A nanobody against a Pseudoalteromonas LprI domain protein

The target is the lysozyme inhibitor LprI N-terminal domain-containing protein from Pseudoalteromonas.

Target sequence: MAVLKQISTQRVFAGGIKDAAHAEHIAKQAEVAENDYELIFDELEIQALRRALYSKESDYLFFDYMAAVTEFGETSSEAVAAKQAWLTQRNAIKATYTKPE

Starting nanobody, numbered sequentially rather than by an antibody scheme: QVQLVETGGGLVQPGGSLRLSCAASGFPFSRLFAGWARQVPGKGLEWVSYITTDGNPYYQDSVKGRFTISRDNAKSTVYLQMNSLKPEDTAVYYCATVDVEDEDEGGEISWGQGTQVTVSS

Here is the predicted structure of the unmutated complex.
């Protein structure tokens, strides 16, 4: 189950949140603006959410990187650039869903 | 650090089959992409197949339909079933893993020591 944290105060104001639609409803009742809360999932939920986005948005870049390694060599400028493209997208996805401390 | 140990290589006739295994230790295997690369003498390293943390496989075109990758997270092991082997499949096969959940570092490939696969009459 996830919690809602108000960005401006850094305070958790709701728990037992199931999804984004539930979060929106509860935030509205709490008079927290749409852009002033974040939904925080537990670690297993974060892993699942990240995996879904990796599958859509970054895994194909990993394929591109491996193809470049095969054709040009791991230390080639083509493989290095492809690796960077993959890591940039993957790390953006990780930043979207931050694991709890 | 992850340690990777390959087994299952050997000599096989064309059309034959081999199953490679790679046992991982020293790191939570469920966080790892796992796969296989091969090196033919006199050529560079070539990716063969990998499998994502949630079990989605990918194959190089030259092995599709003949090779099957799988993983067993309980045993920290990735497998490569190689069927309909051809002389051009002869290579040293390396297990490889990548930690995709690393918050501080990502994309560094960990390699095993390799196992020889020879397809010859």
């Amino acid at each position: 189950m996830a919690v809602l944290k108000q960005i401006s105060t850094q305070r958790v104001f709701a728990g037992g949140i199931k999804d984004a639609a539930h979060a929106e409803h509860i935030a509205k009742q709490a008079e927290v603006a749409e852009n002033d809360y974040e939904l925080i999932f537990d670690e297993l939920e974060i892993q699942a959410l990240r995996r879904a986005l990796y599958s859509k948005e970054s895994d194909y870049l990993f394929f591109d990187y491996m193809a470049a390694v095969t054709e040009f060599g791991e230390t080639s400028s083509e493989a290095v650039a492809a690796k960077q493209a993959w890591l940039t997208q993957r790390n953006a996805i990780k930043a979207t869903y931050t694991k709890p401390e | 650090q992850v340690q990777l140990v390959e087994t299952g290589g050997g000599l096989v006739q064309p059309g034959g089959s081999l199953r490679l295994s790679c046992a991982a230790s020293g790191f939570p295997f469920s966080r790892l992409f796992a796969g296989w690369a091969r090196q033919v003498p006199g050529k560079g390293l070539e990716w063969v197949s990998y499998i994502t943390t949630d079990g989605n496989p990918y194959y190089q075109d030259s092995v599709k339909g003949r090779f099957t990758i799988s993983r067993d997270n309980a045993k920290s092991t990735v497998y490569l079933q190689m069927n309909s082997l051809k002389p051009e499949d002869t290579a040293v096969y390396y297990c490889a893993t990548v930690d995709v959940e690393d918050e501080d570092e990502g994309g560094e490939i960990s390699w095993g020591q390799g196992t020889q696969v020879t397809v010859s009459s």

All structures and outcomes here are computational predictions, not measurements.

Variant 1. The binder's Val100, in CDR3, is mutated to Phe, and predicted binding is essentially unchanged. The starting nanobody cannot be placed on the target with confidence, and neither can this variant, so there are no reliable contacts to compare. Phe offers more hydrophobic surface than Val, but without a settled orientation we cannot tell what that surface would meet. The starting sequence remains the working design.

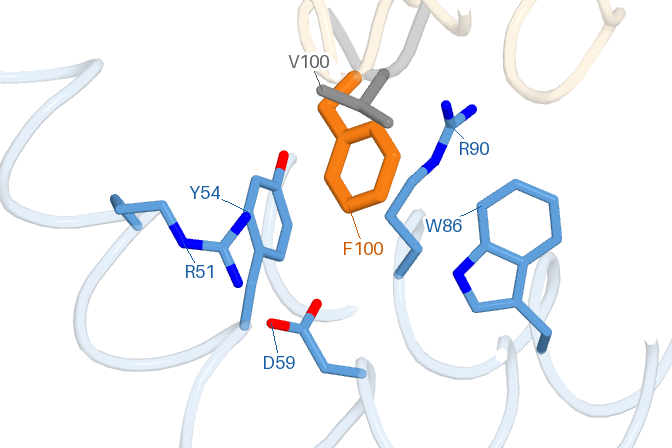
Val100 to Phe near target Tyr54, Trp86 and Arg90, with the old side chain in gray, the new one in orange and target residues in blue. The close-ups each come from a single predicted structure, whose polar contacts are dashed; the text goes by what most predictions agree on, which may be fewer bonds.

Variant 2. With Phe33 to Tyr, in CDR1, the nanobody is predicted to bind more strongly than the working design. A credible binding orientation now emerges, in which Tyr33 lies against the target's Asp59 and Phe62 and hydrogen bonds to Asp59. The mutation adds only a hydroxyl to the ring. A reasonable inference is that this spot suits a side chain that can both cover an aromatic neighbor and donate a hydrogen bond to a carboxylate. Tyr33 is carried forward.

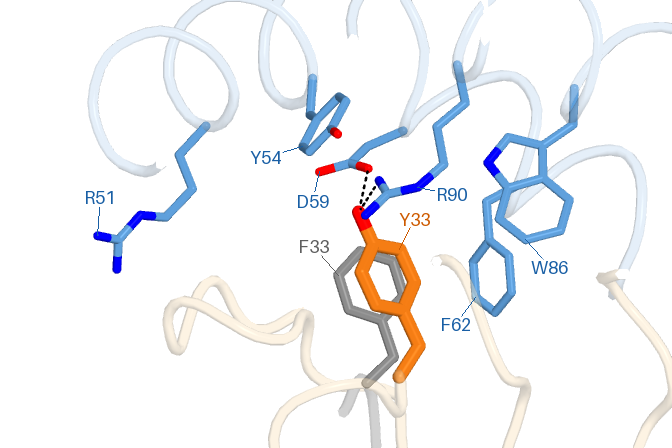
Phe33 to Tyr, with target Asp59 and Phe62 among the surrounding residues.

Variant 3. Leu32 to Ala in CDR1 is combined with Gly106 to Thr in CDR3, and the predicted affinity comes out ahead of the working design. Position 32 has no lasting contact with the target in either form, and position 106 keeps its backbone hydrogen bond to target Lys83. The differences appear elsewhere: the binder's Glu105 gains salt bridges to target Arg90 and Lys94, while its Glu101 loses a backbone hydrogen bond to Lys94. Replacing a flexible Gly may reshape the loop, but neither mutation is tested alone, so the credit cannot be assigned. Both enter the working design.

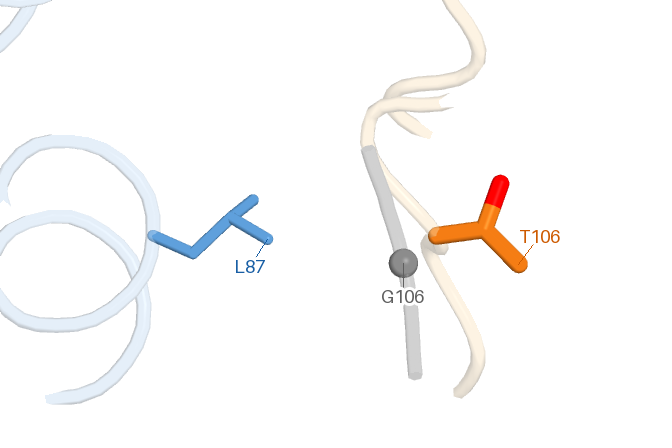
Gly106 to Thr, shown with target Leu87.

Variant 4. With Glu105 to Ser introduced in CDR3, the computed affinity rises. Glu105 rests against target Leu87 and forms the salt bridges just described. Ser gives these up and instead hydrogen bonds to Arg90 through both its side chain and its backbone. Elsewhere, the binder's Val100 gains contact with target Tyr54 and a backbone hydrogen bond to Lys94, and its Thr53 gains a hydrogen bond to target Arg51. The shorter side chain may let the loop sit closer, which shows how a salt bridge can be worth trading for a better overall fit. Ser105 is kept.

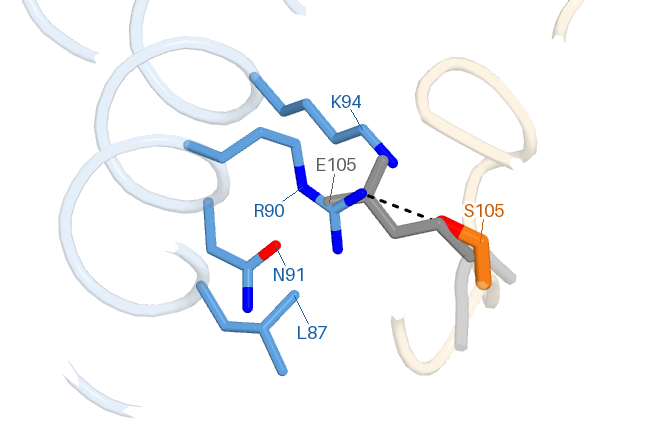
Glu105 to Ser beside target Leu87, Arg90 and Lys94.

Variant 5. After Val98 to Ser and Ile109 to Val, both in CDR3, modelled binding moves sharply downward. In the working design, Val98 sits against the target's Phe62, Met66 and Trp86, and Ile109 against its Tyr65, Met66, Val69 and Glu74. With both replaced, the nanobody no longer has a dependable placement. One mutation puts a hydroxyl into greasy surroundings and the other removes a methyl group, so together they probably weaken a shared hydrophobic patch. Their separate costs are unknown, and neither is kept.

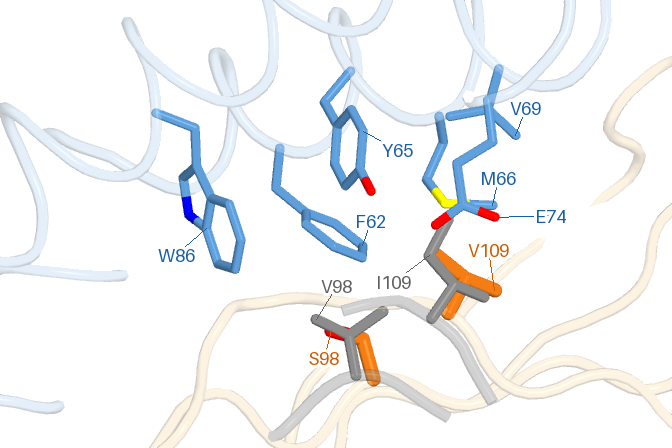
Val98 to Ser and Ile109 to Val, with target Phe62, Tyr65, Met66, Val69 and Trp86.

Variant 6. The binder carrying Ile109 to Tyr alone is predicted to fall far short of the working design. Tyr still touches target Tyr65 and Met66, but it loses Val69 and Glu74. Other contacts shift too. The binder's Val100 leaves Trp86 and loses its backbone hydrogen bond to Arg90, Glu101 switches its salt bridge from target Arg51 to Arg50, and the binder's Asp54 comes close to the like-charged target Asp59. A new backbone hydrogen bond from framework Trp47 to target Thr70 does not compensate. The long, flat ring seems to fit poorly and displace the binder, so Ile109 stays.

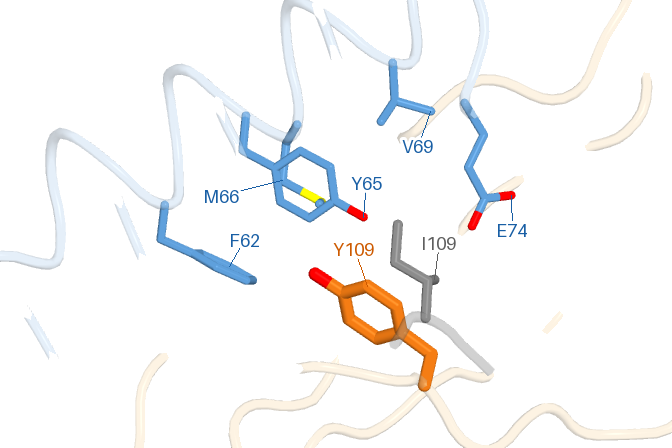
Ile109 to Tyr among target Tyr65, Met66, Val69 and Glu74.

Variant 7. The CDR3 residue Glu108 is mutated to Tyr, and predicted binding is diminished. Glu108 only grazes target Lys83, and Tyr finds no consistent partner. Yet hydrogen bonds disappear at a distance, between the binder's Thr53 and Arg51, its Val100 backbone and Lys94, and its framework Trp111 and Glu74. The local contacts do not explain this well, though a change in loop shape or the loss of a negative charge near Lys83 could contribute. Glu108 is retained.

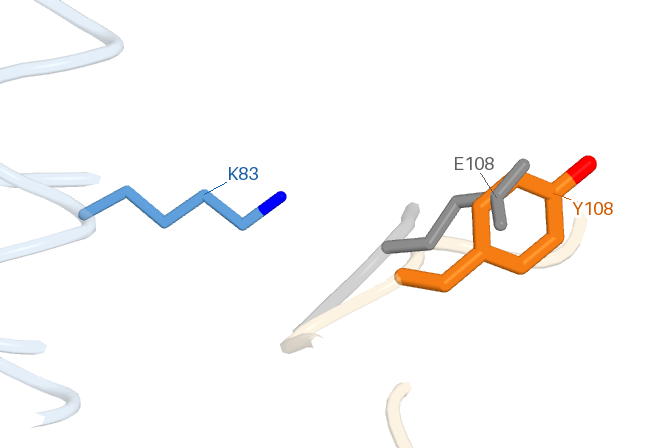
Glu108 to Tyr, shown with target Lys83.

Variant 8. A variant with Asp102 to Glu and Glu103 to Ser, both in CDR3, is expected to bind much less strongly than the working design. Position 102 keeps its backbone hydrogen bond to target Lys94 and adds another to Arg90. Glu103, however, forms salt bridges to target Arg50 and Lys99 and lies along Lys99, whereas Ser makes only a backbone hydrogen bond to Lys94. The contacts that Thr53 and Val100 gained in variant 4 also vanish. Losing the salt bridges is a likely cause, although the paired mutations prevent a firm conclusion. Both are discarded.

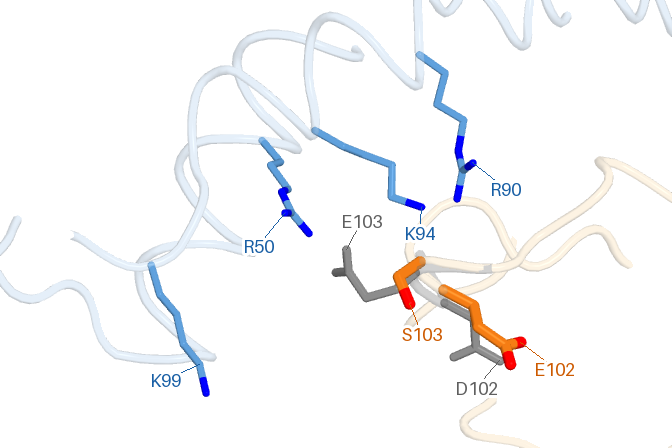
Asp102 to Glu and Glu103 to Ser, with target Arg50, Arg90, Lys94 and Lys99.

Variant 9. For Glu101 to Trp, in CDR3, the predicted affinity comes out far behind that of the working design. Glu101 forms a salt bridge with target Arg51, while Trp merely brushes Lys94. The binder's Thr53 also loses its hydrogen bond to Arg51, and Val100 loses its hold on Tyr54 and Lys94. New links from binder Tyr33 to Arg90 and from binder Asp102 to Arg50 are not enough. This positively charged part of the target appears to favor a carboxylate over a bulky neutral ring. Glu101 stays.

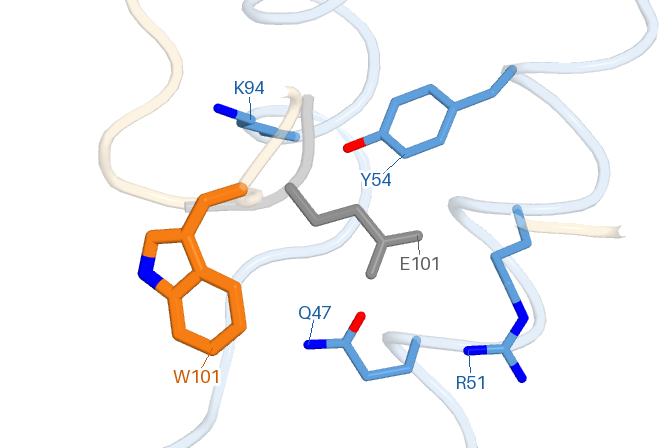
Glu101 to Trp near target Gln47, Arg51, Tyr54 and Lys94.

Variant 10. With Asp102 to Gly introduced, the modelled affinity increases. Both residues hydrogen bond to target Lys94 through the backbone, so that contact needs no side chain. The binder's Thr106 loses its backbone hydrogen bond to Lys83, and the contacts offer no clear explanation for the gain. Gly tolerates backbone angles that other residues find strained, so it may ease the turn between Glu101 and Glu103. Gly102 joins the working design.

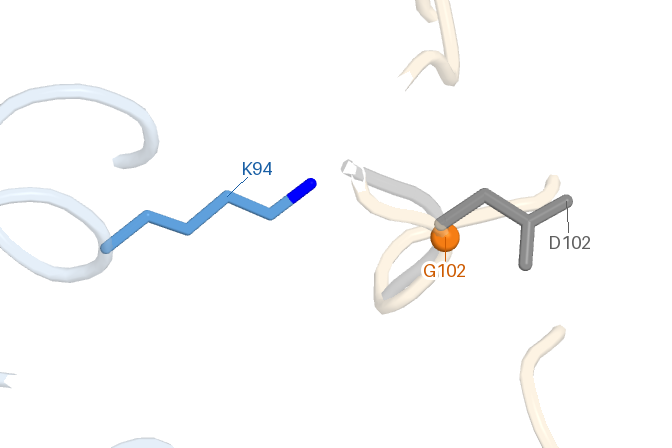
Asp102 to Gly beside target Lys94.

Variant 11. After Asp54 to Ser, in CDR2, predicted binding moves neither up nor down to any real extent. The binder's Asp54 rests against target Arg51 without forming a salt bridge, and Ser touches that residue only lightly. The binder's Ser105 also loses a hydrogen bond that it makes to Lys94 in the current working design. The negative charge at position 54 seems dispensable, perhaps because Glu101 already pairs with Arg51. With nothing gained, Asp54 remains.

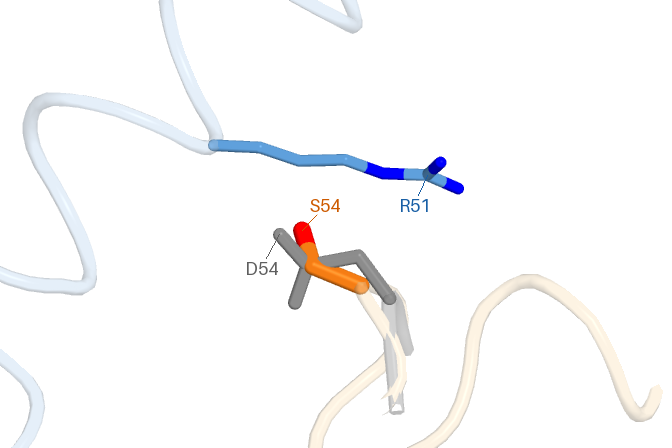
Asp54 to Ser beside target Arg51.

Variant 12. The binder carrying Asp99 to Glu and Glu103 to Ala, both in CDR3, greatly underperforms the working design in predicted binding. Position 99 only exchanges a faint contact with target Arg90 for a faint one with Trp86. Ala103 gives up the salt bridges to Arg50 and Lys99 and just skims Lys94. The binder's Val100 loses Tyr54 and Lys94, and Ser105 loses Lys94 as well. As in variant 8, removing Glu103 accompanies a large drop, which strengthens the case for this charge without isolating it. Neither mutation is kept.

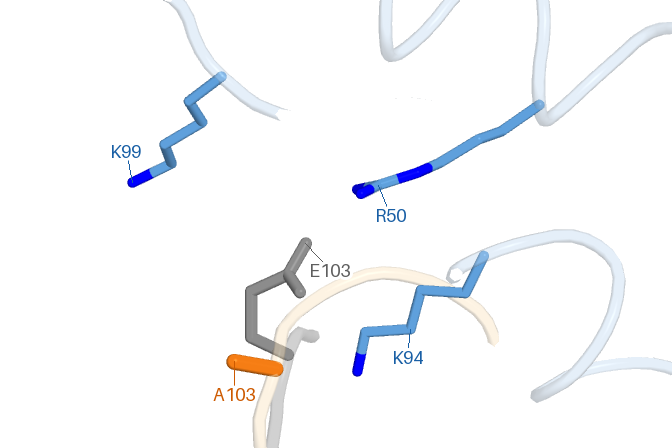
Glu103 to Ala, with target Arg50, Lys94 and Lys99.

Variant 13. Pro28, in CDR1, is mutated to Thr, and predicted binding is about the same. Neither residue makes sustained contact with the target. Replacing Pro frees the backbone somewhat, but that appears to matter little at a position outside the interface. The working design keeps Pro28.

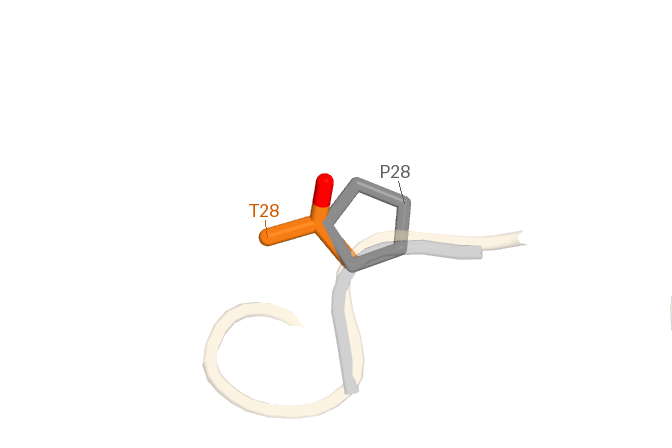
Pro28 to Thr, with no target residue close enough to be drawn.

Variant 14. The Ile109 to Glu variant is predicted to bind less strongly than the working design. Glu keeps contact with target Tyr65, hydrogen bonds to it and forms a salt bridge with Lys83. However, it abandons Met66 and Val69 and brings a negative charge close to target Glu74. Nearby, the binder's Gly107 and Trp111 lose their hydrogen bonds to Tyr65 and Glu74, and framework contact with target Thr70 shifts from Leu45 to Glu46 and Trp47. The binder's Asp54 gains a salt bridge to Arg51. These polar gains may explain why the loss is milder than with Tyr, but they apparently cannot replace the snug hydrophobic fit of Ile, which stays.

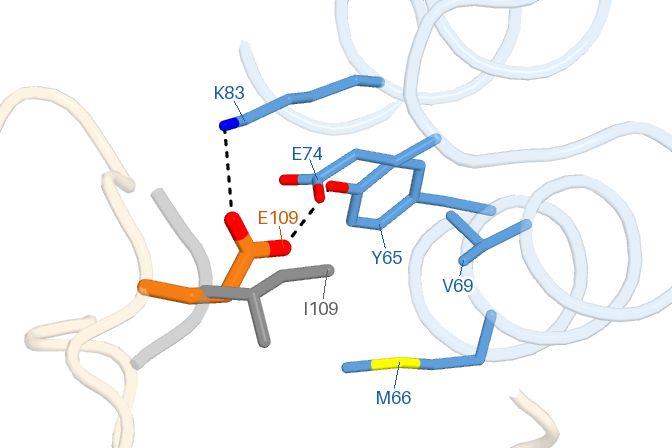
Ile109 to Glu among target Tyr65, Met66, Val69, Glu74 and Lys83.

Variant 15. When Thr53 to Trp in CDR2 is paired with Gly102 to Arg in CDR3, the computed affinity comes out well behind. Trp lies against target Arg51 but loses the hydrogen bond that Thr makes there, and the binder's Asp54 loses contact with the same residue. Arg102 preserves the backbone hydrogen bond to Lys94, while Ser105 loses its bond to that lysine. Crowding at Arg51 and an added positive charge near a basic surface are both plausible causes, and this variant cannot separate them. Both mutations are dropped.

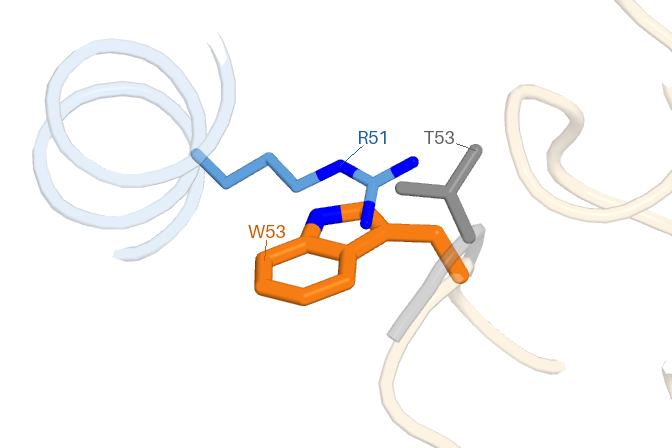
Thr53 to Trp beside target Arg51.

Variant 16. With Tyr33 to Val introduced in CDR1, the predicted affinity falls steeply. Val still touches target Phe62 but loses all contact with Asp59, including the hydrogen bond. The binder's Tyr50 also comes away from Phe62, and Val100 from Tyr54 and Lys94, although Thr106 regains its backbone bond to Lys83. Read alongside variant 2, this suggests that hydrophobicity is insufficient here: Phe lacks the hydroxyl, and Val lacks both the hydroxyl and the reach. Tyr33 is retained.

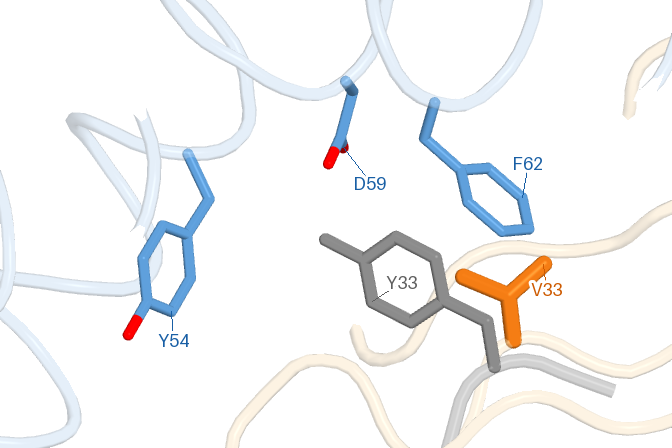
Tyr33 to Val near target Tyr54, Asp59 and Phe62.

The best design overall is variant 10, which carries Leu32 to Ala, Phe33 to Tyr, Asp102 to Gly, Glu105 to Ser and Gly106 to Thr. It is predicted to bind far better than the start, with moderate confidence in the modelled interface.

Final sequence: QVQLVETGGGLVQPGGSLRLSCAASGFPFSRAYAGWARQVPGKGLEWVSYITTDGNPYYQDSVKGRFTISRDNAKSTVYLQMNSLKPEDTAVYYCATVDVEGEDSTGEISWGQGTQVTVSS

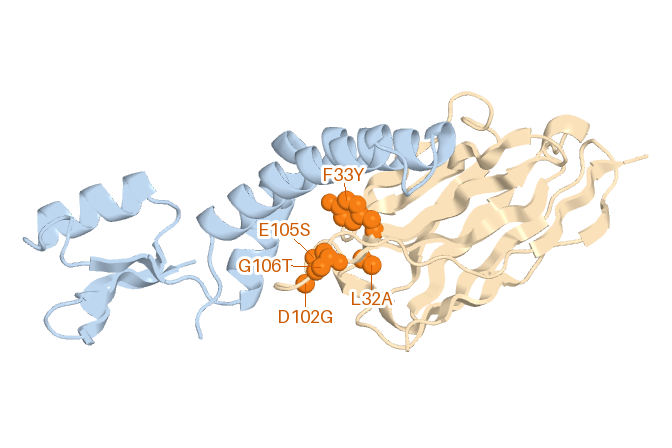
The whole final complex, with the target in pale blue, the binder in pale orange and the side chains that differ from the start as orange spheres.

On this largely helical site, the predictions favor a binder that covers a hydrophobic patch and meets the neighboring basic residues with acidic and small polar groups. Compact nonpolar side chains suit the patch: binder Val98 on target Phe62 and Trp86, Val100 on Tyr54 and Trp86, and Ile109 on Tyr65, Met66 and Val69. Position 33 favors Tyr, whose ring meets Phe62 and whose hydroxyl can bond to Asp59. The binder's Tyr50 and Tyr58 extend the cover to target Phe63, and framework Leu45 and Trp111 reach Thr70 and Glu74, though none of these is tested by mutation.

Along the basic surface, the predictions favor binder Glu101 facing target Arg51 and, on less direct evidence, Glu103 facing Arg50 and Lys99. Near Arg90 and Lys94 they favor small residues, Gly102 and Ser105, with much of the hydrogen bonding done by the backbone. Binder positions 28 and 54 tolerate the substitutions tried. They argue against shrinking Tyr33, putting a ring or a negative charge at 109, trimming Val98 and Ile109 together, removing the charge at 101 or 103, placing Tyr at 108, or combining Trp53 with Arg102.